# Tuning a minibinder against an SRPBCC domain protein

A phenylalanine, set among leucines on a helix, marks the middle of this binding site, with an arginine-rich strand off to one side. The target is an SRPBCC domain-containing protein from Parvularcula marina, and the binder has 85 residues.

Target: MAIMRFTQIRDKSGAGSRHKNEGTGMSLHYKVVAETLIDASAERVWAILTDFAGYDDWNPMLTEMSGKPEVGSDLRFIVTDAKGSRRRMGGKVHEVIPGRRLEWRGGNPVTFIGHHFFELHPVGETTRFIHGEVYFGLGPLFLRPVLNARAAPLYPALNEALKARAEAQE

Starting binder: MNLFTALFLLYKKAKNPKQKKRAEKTMAKARALFAKKFDEDDGDGFDLSEIEEDVYEDLKDDMLEEGVRLYKDEDGNYHAEYLDD

The predicted pose of the binder on its target:
Amino acid sequence: MAIMRFTQIRDKSGAGSRHKNEGTGMSLHYKVVAETLIDASAERVWAILTDFAGYDDWNPMLTEMSGKPEVGSDLRFIVTDAKGSRRRMGGKVHEVIPGRRLEWRGGNPVTFIGHHFFELHPVGETTRFIHGEVYFGLGPLFLRPVLNARAAPLYPALNEALKARAEAQE
Amino acid sequence: MNLFTALFLLYKKAKNPKQKKRAEKTMAKARALFAKKFDEDDGDGFDLSEIEEDVYEDLKDDMLEEGVRLYKDEDGNYHAEYLDD
């Protein structure tokens, strides 16, 4: 069993990202969560997150995104893992709370199902951004080292790229 | 029945601490082998069935030494069982 921990990473705004994954070697779930303080409004961050066509310009994790940020929409995308391997994936939008939360669910029912989410919490004129996923099934039980090495680093990486884009002038 | 399920069932049906330890060792070796096989894969996507088969082939002889028989039946389903002392 391993729980991955990161020190707070600071940038020019003084904000940092934190990342944690949870689950034991015998657990049927694996959770990864990354938190980042973004010096931009939740409205601006939301606009970037829900512009799926724009993901190719900034998103290191998710590219070639199709679908709509609407409950029931089928999503298709490419995930690039931390080793640079690309896989075509899909999901279905489960929850949309405008300006606050977007969740989709998908995966391979043979190995694991993932509940992938973004949460935005306004903090004054800034946003506390939470990006996470919970994986369920027998896959997490046997593929934990793979998830630790290839999947978990993607969550803070997406967060930092989103932060950079949201904080850019315009 | 895939390899994940066969190994999990082996763990669930352990009747004593000795069997449970063998199952845990089998699962730990399987995890390490999966990690190794995925570390070797750098293509677009992966074929879990091919990786599963490679892990099975590497795992079965090792587990026999630990008192666990791992095999595929005529239908291609994976099975794991304890060898009696």

Every structure and binding effect here is a model's prediction, not a measurement. Each variant mutates the incumbent, the best binder so far. Residues are the binder's unless marked as the target's.

## 1. F34A/D41S

Problem: Phe34, on helix 2, rests on target Leu143, and loop residue Asp41 grazes target Arg150. Judge this variant: does predicted binding drop?

Solution: Yes, steeply. Ala34 only brushes target Phe142 and Leu143, and Ser41 makes no lasting contact. Losing the ring probably leaves a hydrophobic gap, though the two mutations aren't separated.

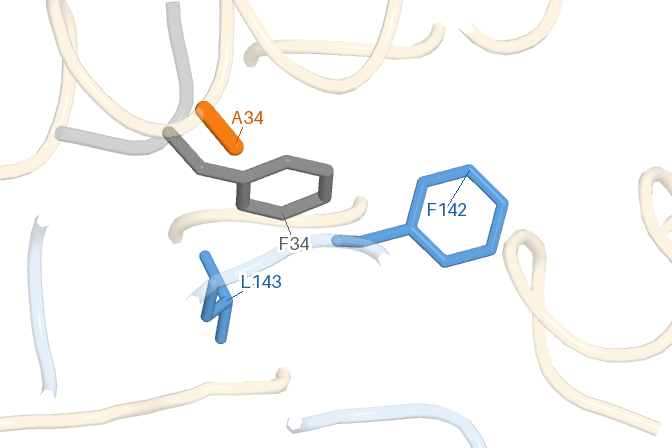
F34A beside target Phe142 and Leu143, with the old side chain gray, the new one orange and target residues blue. Dashes in these pictures mark polar contacts in a single prediction; the discussion ignores those that don't recur across predictions.

## 2. F34H/G45S/L48V

Problem: Phe34 meets target Leu143, loop residue Gly45 skims target Ser85 and Arg86, and Leu48, on helix 3, touches target Thr111. Would these mutations make the binder better?

Solution: Probably not; it looks worse. All three positions keep their partners, so contacts don't explain it. Polar histidine may suit a leucine neighbor poorly.

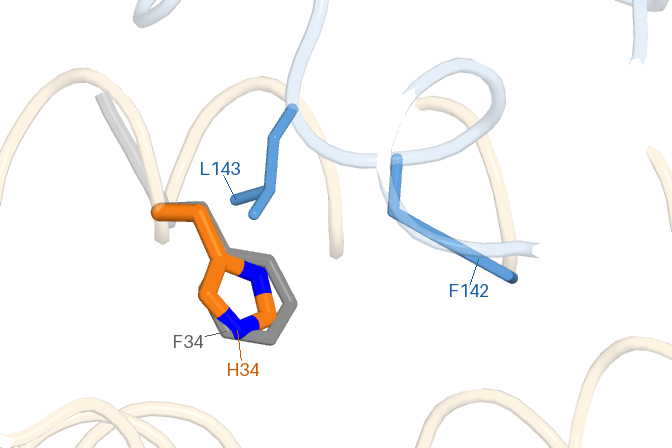
F34H beside target Phe142 and Leu143.

## 3. K29A/G45D/F46I

Problem: Lys29, on helix 2, stays off the target. Gly45 skims the target strand, and Phe46 leans on its Arg87. Is predicted binding preserved?

Solution: Preserved and improved, making this the incumbent. Asp45 forms a backbone-to-backbone hydrogen bond with target Arg86, which Asp44 now also touches. Ile46 meets target Ser85, while Leu48 leaves target Thr111. A better-seated loop may explain the shared gain.

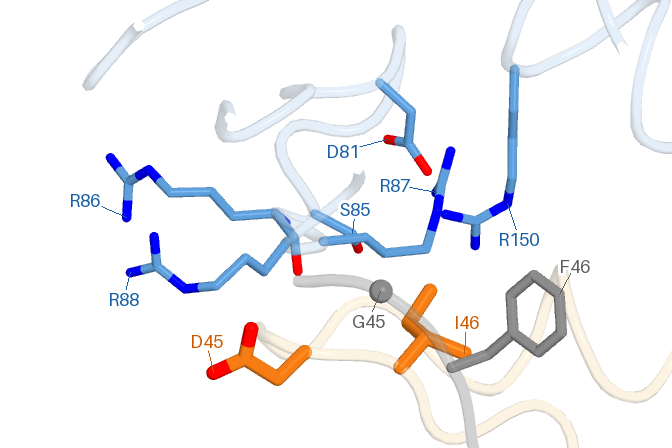
G45D and F46I along target Ser85 to Arg88.

## 4. M27I/R31M/I46L

Problem: On helix 2, Met27 touches target Met26, Leu141 and Phe142. Arg31 hydrogen-bonds to the backbone of target Leu141 and lies against target Phe142 and Pro145. Ile46 meets target Ser85. Does predicted binding drop?

Solution: Yes, sharply, and the model cannot place the binder reliably. Methionine cannot make arginine's side-chain hydrogen bond, and branched isoleucine may fit poorly at 27, but the cause is unresolved.

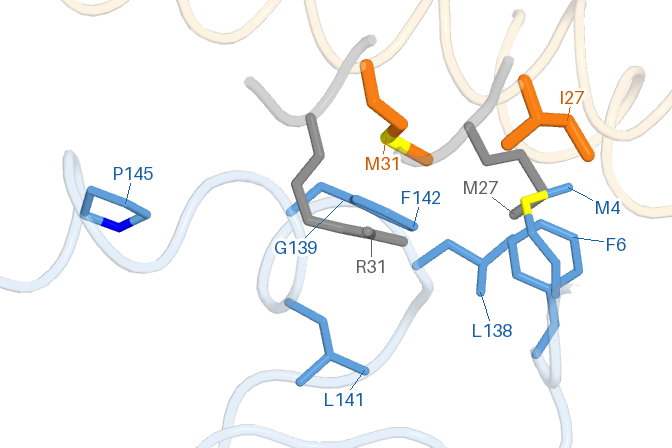
R31M and M27I near target Leu141, Phe142 and Pro145.

## 5. T26I/E52M

Problem: Neither Thr26, on helix 2, nor Glu52, on helix 3, holds on to the target. Would these mutations help?

Solution: Probably, yes, and both carry forward. Met52 brushes target Thr111 and Leu48 returns to it, while Ile46 loosens from target Ser85. Ile26 makes no contact. Extra hydrophobic surface may help settle helix 3.

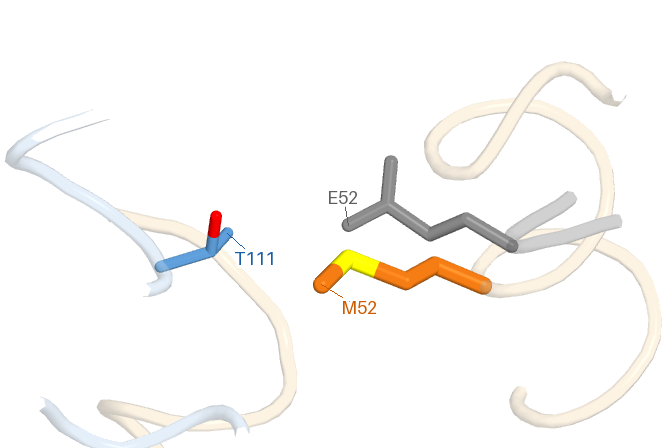
E52M near target Thr111.

## 6. F8I

Problem: Phe8, on helix 1, sits against target Leu28, Leu138 and Leu141. Is predicted binding preserved?

Solution: No, it's reduced. Ile8 touches target Leu141 and Phe142 but misses the other leucines, and Met27 loses target Leu141. Spanning this patch apparently takes a broad side chain.

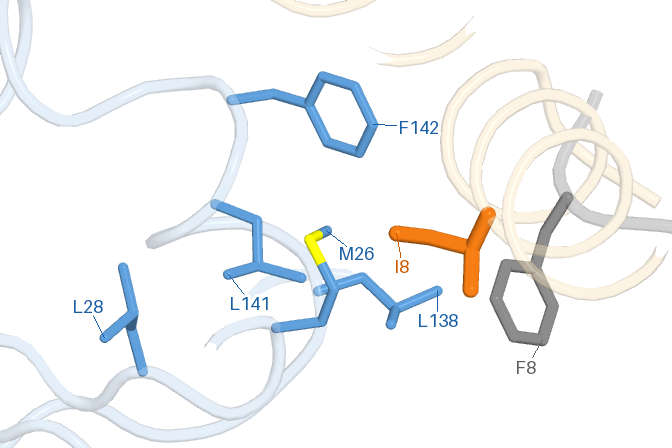
F8I among target Leu28, Leu138, Leu141 and Phe142.

## 7. D39A

Problem: Asp39, on helix 2, makes a salt bridge and a backbone hydrogen bond with target Lys83. Judge D39A: does predicted binding drop?

Solution: No, it holds steady, and the incumbent stays. Ala39 keeps the backbone bond. The salt bridge seems dispensable, perhaps because water competes for both charges.

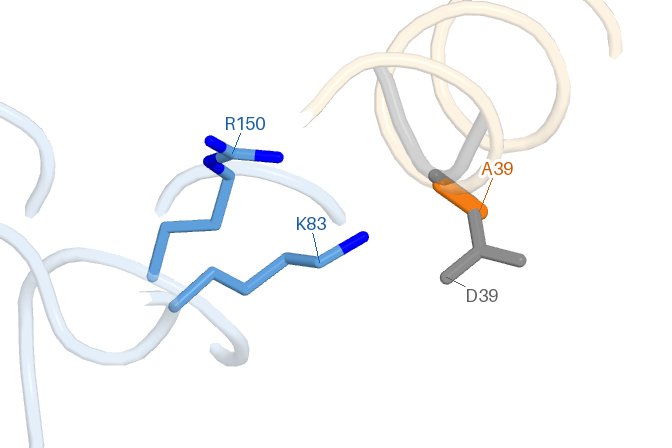
D39A near target Lys83 and Arg150.

## 8. F8L/I46R/L48F

Problem: Phe8 covers the target's leucine patch, Ile46 lightly touches target Ser85, Arg87 and Arg150, and Leu48 meets target Thr111. Would this variant be better?

Solution: Probably not; it looks far worse, with no trustworthy binding geometry. Losing the ring at 8 and bringing a positive charge near target arginines are both plausible causes.

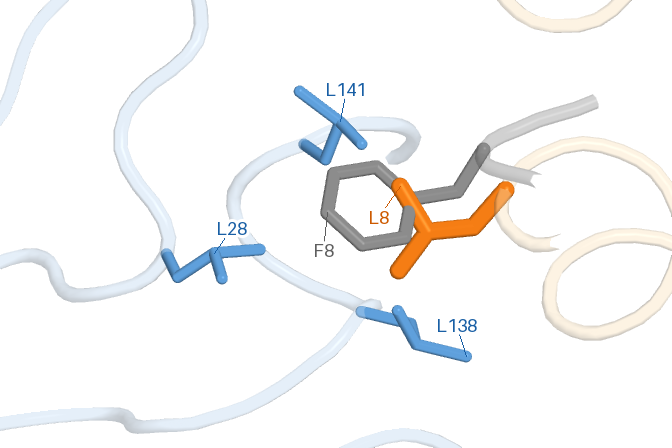
F8L with target Leu28, Leu138 and Leu141.

## 9. K18E/F38A/I46L

Problem: On helix 2, Lys18 is off the interface, while Phe38 covers target Leu143 and Val146 and bonds through its backbone to target Arg150. Ile46 grazes the target strand. Is predicted binding preserved?

Solution: No, it falls. Ala38 keeps its other contacts but loses target Leu143. Leu46 gains a backbone bond to target Arg87 and touches target Arg150, while Gly43 loses its bond to target Ser85. The missing ring may outweigh the gains.

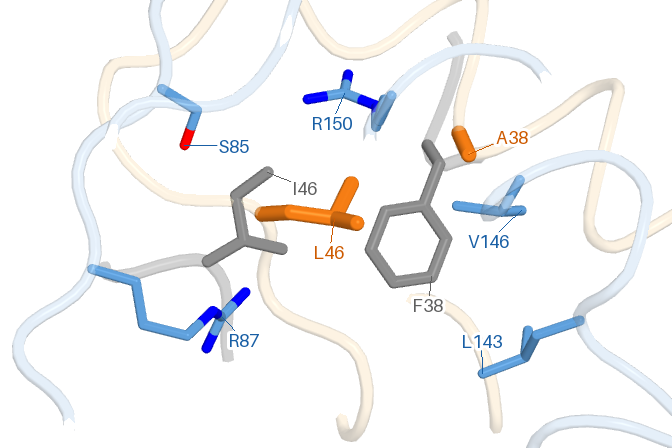
F38A and I46L near target Arg87, Leu143, Val146 and Arg150.

## 10. T5M/D39L/D45E

Problem: Thr5, on helix 1, grazes target Leu138. Asp39 pairs with target Lys83, and Asp45 hydrogen-bonds to the backbone of target Arg86 and Arg88. Does predicted binding drop?

Solution: Yes, heavily. Met5 settles on target Leu138, Leu39 moves to target Arg150, and Asp42 takes over the salt bridge. But Glu45 lets go, and Arg31 loses its bond to target Leu141. Those lost hydrogen bonds may be the cost.

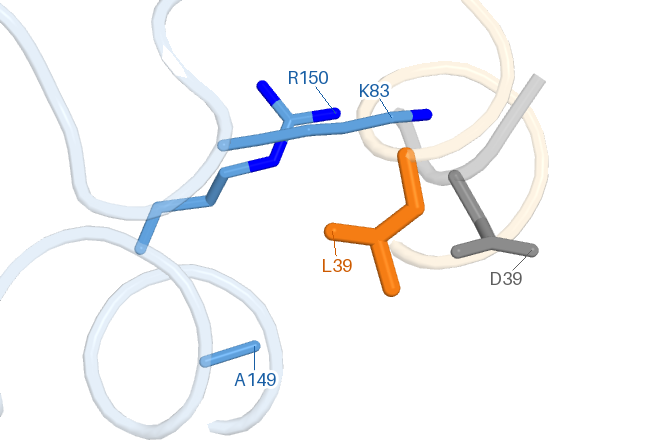
D39L near target Lys83 and Arg150.

## 11. N2G/T5S/D45V

Problem: Asn2, just before helix 1, skims target Val110 and Thr111. Thr5 grazes target Leu138, and Asp45 bonds to the target strand. Would these mutations help?

Solution: Probably not; binding looks unchanged, so the incumbent stays. Gly2 loses touch, Ser5 still grazes, and Phe4 leaves target Thr111. Val45 only brushes target Arg86, but Asp44 inherits the backbone pairing, which may compensate.

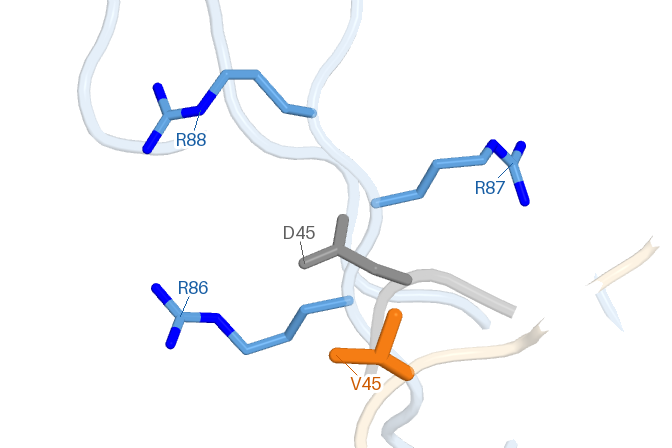
D45V beside target Arg86, Arg87 and Arg88.

## 12. F4W/A35D

Problem: Phe4, on helix 1, nestles among target Thr111, Leu138, Gly139, Phe142 and Leu143. Ala35, on helix 2, skims target Pro145 and Val146. Is predicted binding preserved?

Solution: No, it's greatly reduced. Asp35 gains salt bridges to target Lys83 and Arg150, but the binder shifts. Trp4 loses target Thr111 and Leu138, Met27 and Arg31 lose their links to target Leu141, and Phe38 leaves target Leu143. Either the bulk or the charge could be displacing it.

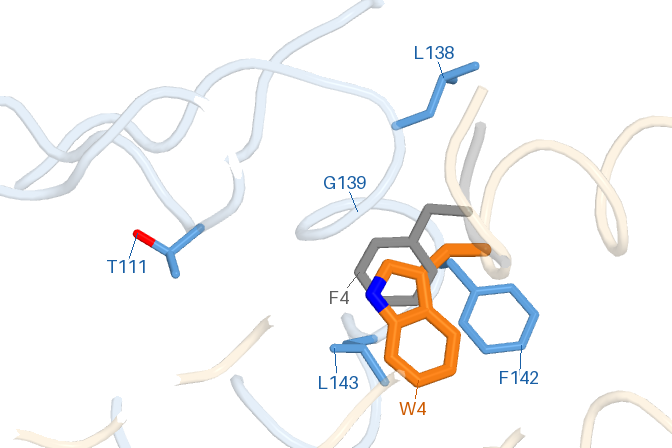
F4W among target Thr111, Leu138, Gly139, Phe142 and Leu143.

## 13. D39E/L48P

Problem: Asp39 pairs with target Lys83, and Leu48 rests on target Thr111. Judge this variant: does predicted binding drop?

Solution: Yes, it drops. Both contacts survive, and Met52 even reaches target Val110, so the contacts offer no explanation. Proline, lacking a backbone NH, may strain helix 3.

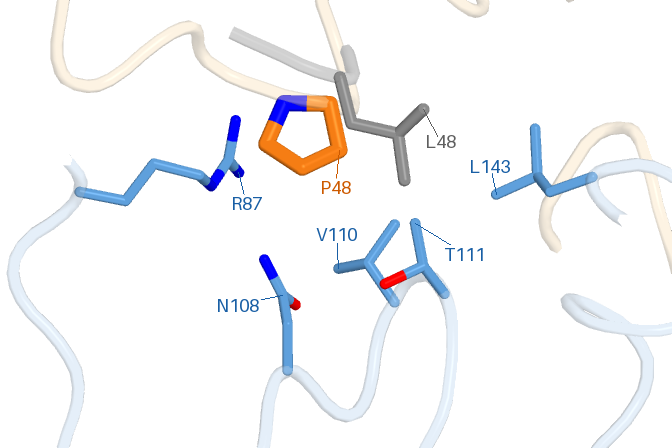
L48P near target Val110 and Thr111.

## 14. D41A/I46V/L48T

Problem: Asp41 has a backbone bond to target Arg150, Ile46 grazes the target strand, and Leu48 meets target Thr111. Would this variant be better?

Solution: Probably not; it looks much worse. Ala41 detaches, and Val46 and Thr48 make only glancing contact. Phe4 loses target Thr111 and Gly139, and Phe38 trades target Leu143 for Arg150. Trimming these side chains together may loosen the hydrophobic center.

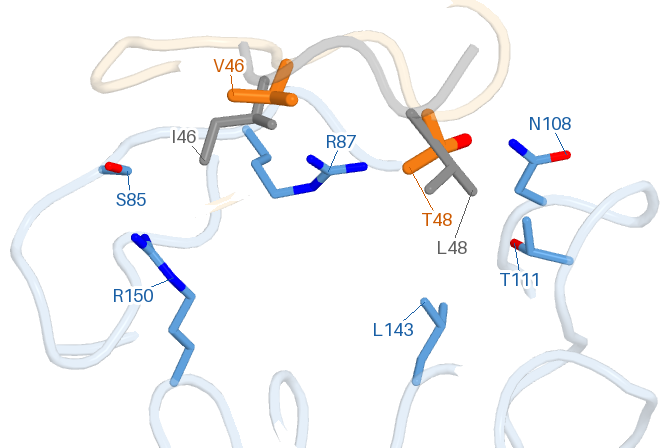
L48T and I46V near target Arg87, Asn108 and Thr111.

## 15. M52H

Problem: Met52 only brushes target Thr111. Is predicted binding preserved?

Solution: No, it weakens. His52 makes no lasting contact, and Gly43 and Asp45 lose bonds to target Ser85 and Arg88, respectively. Methionine may support the neighboring loop indirectly.

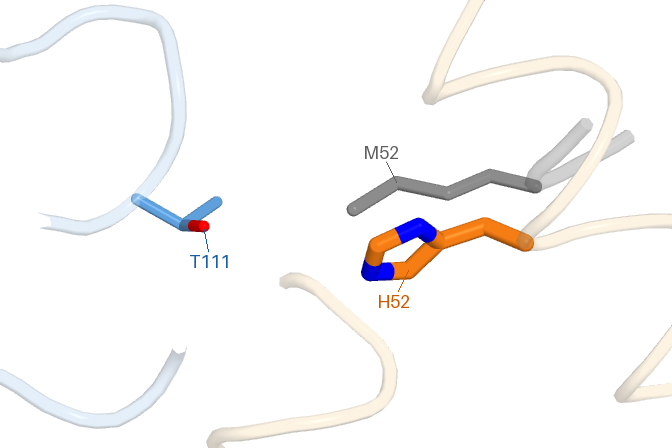
M52H near target Thr111.

## 16. F4Y

Problem: Phe4 sits between target Thr111 and the target helix carrying Phe142. Judge F4Y: does predicted binding drop?

Solution: Yes, by a lot. Tyr4 keeps the helix contacts but loses target Thr111, and Asp45 loses target Arg88. Variant 11 tolerated similar losses, so the likelier problem is a hydroxyl in a snug, nonpolar pocket.

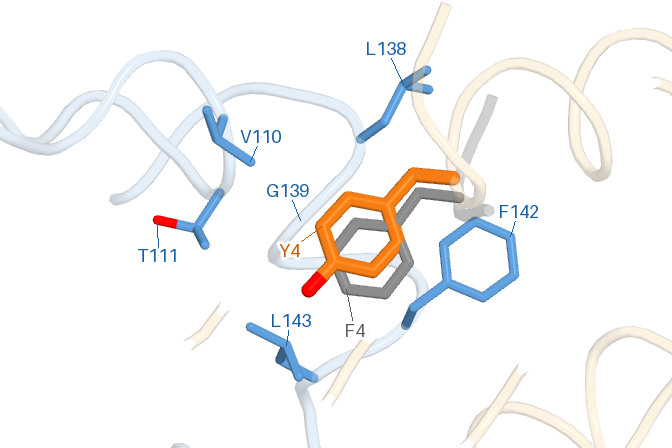
F4Y among target Thr111, Leu138, Phe142 and Leu143.

## 17. D41S

Problem: Asp41 bonds to target Arg150 through its backbone. Would D41S alone make the binder better?

Solution: Probably, yes, and it becomes the incumbent. Ser41 keeps that bond, and Ile46 gains a backbone bond to target Arg87, though Asp45 loses target Arg88. Removing a charge may relax this very acidic loop. It also points to F34A as the problem in variant 1, although that background differed.

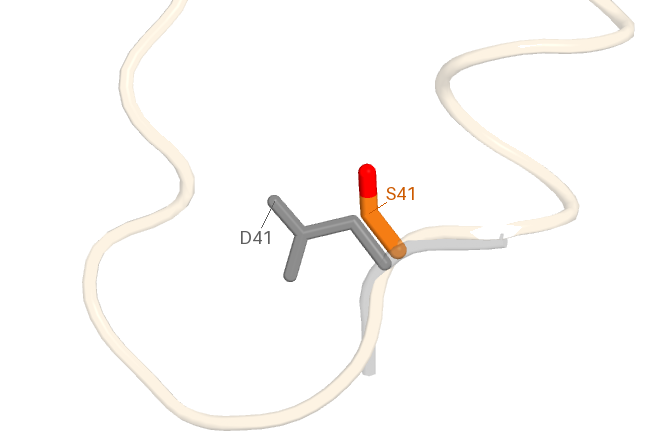
D41S, with no target residue close enough to draw.

## 18. D44M/D45R

Problem: In the loop, Asp44 lies against target Arg86 and hydrogen-bonds to its backbone, while Asp45 pairs with it backbone to backbone. Is predicted binding preserved?

Solution: No, it's reduced. Met44 keeps the packing without the bond, Arg45 disengages, and Ser41 and Ile46 lose their backbone bonds. A positive charge probably suits this arginine-rich strand poorly.

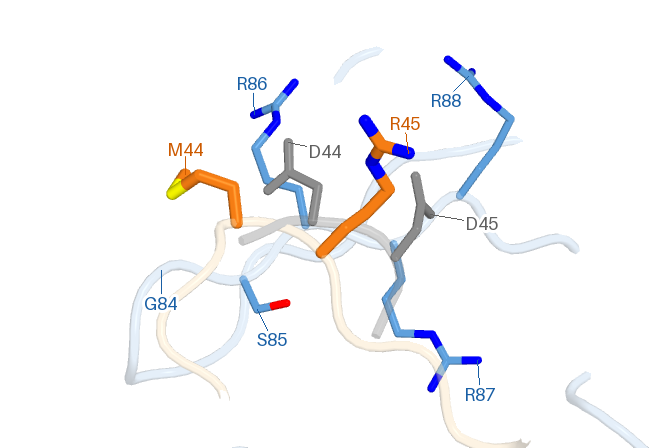
D44M and D45R along target Gly84 to Arg88.

## What this target wants

The best design is variant 17, carrying T26I/K29A/D41S/G45D/F46I/E52M. It is predicted to bind far better than the start, with a confidently modelled interface.

Final binder: MNLFTALFLLYKKAKNPKQKKRAEKIMAAARALFAKKFDESDGDDIDLSEIMEDVYEDLKDDMLEEGVRLYKDEDGNYHAEYLDD

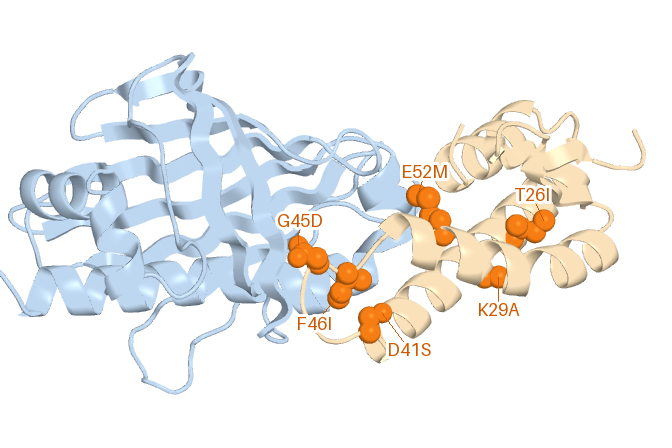
The final complex, with the target pale blue, the binder pale orange and side chains that differ from the start as orange spheres.

The predictions favor phenylalanines at binder positions 4, 8, 34 and 38, covering the hydrophobic surface around target Phe142. Single mutations support this at 4 and 8; the evidence at 34 and 38 comes from combinations. Met27 and Arg31 appear worth keeping against target Leu141, as do hydrophobic Leu48 and Met52 near target Thr111.

In the binder's loop, the predictions favor Ser41 and backbone hydrogen bonds to target Ser85, Arg86, Arg87 and Arg150, which the final Gly43, Asp44, Asp45 and Ile46 help supply. The salt bridge from Asp39 looks optional.

They disfavor enlarging Phe4, shrinking the other rings, and placing histidine at 52. Less certainly, they argue against proline at 48, arginine at 45 or 46, and gaining salt bridges at the expense of hydrophobic fit.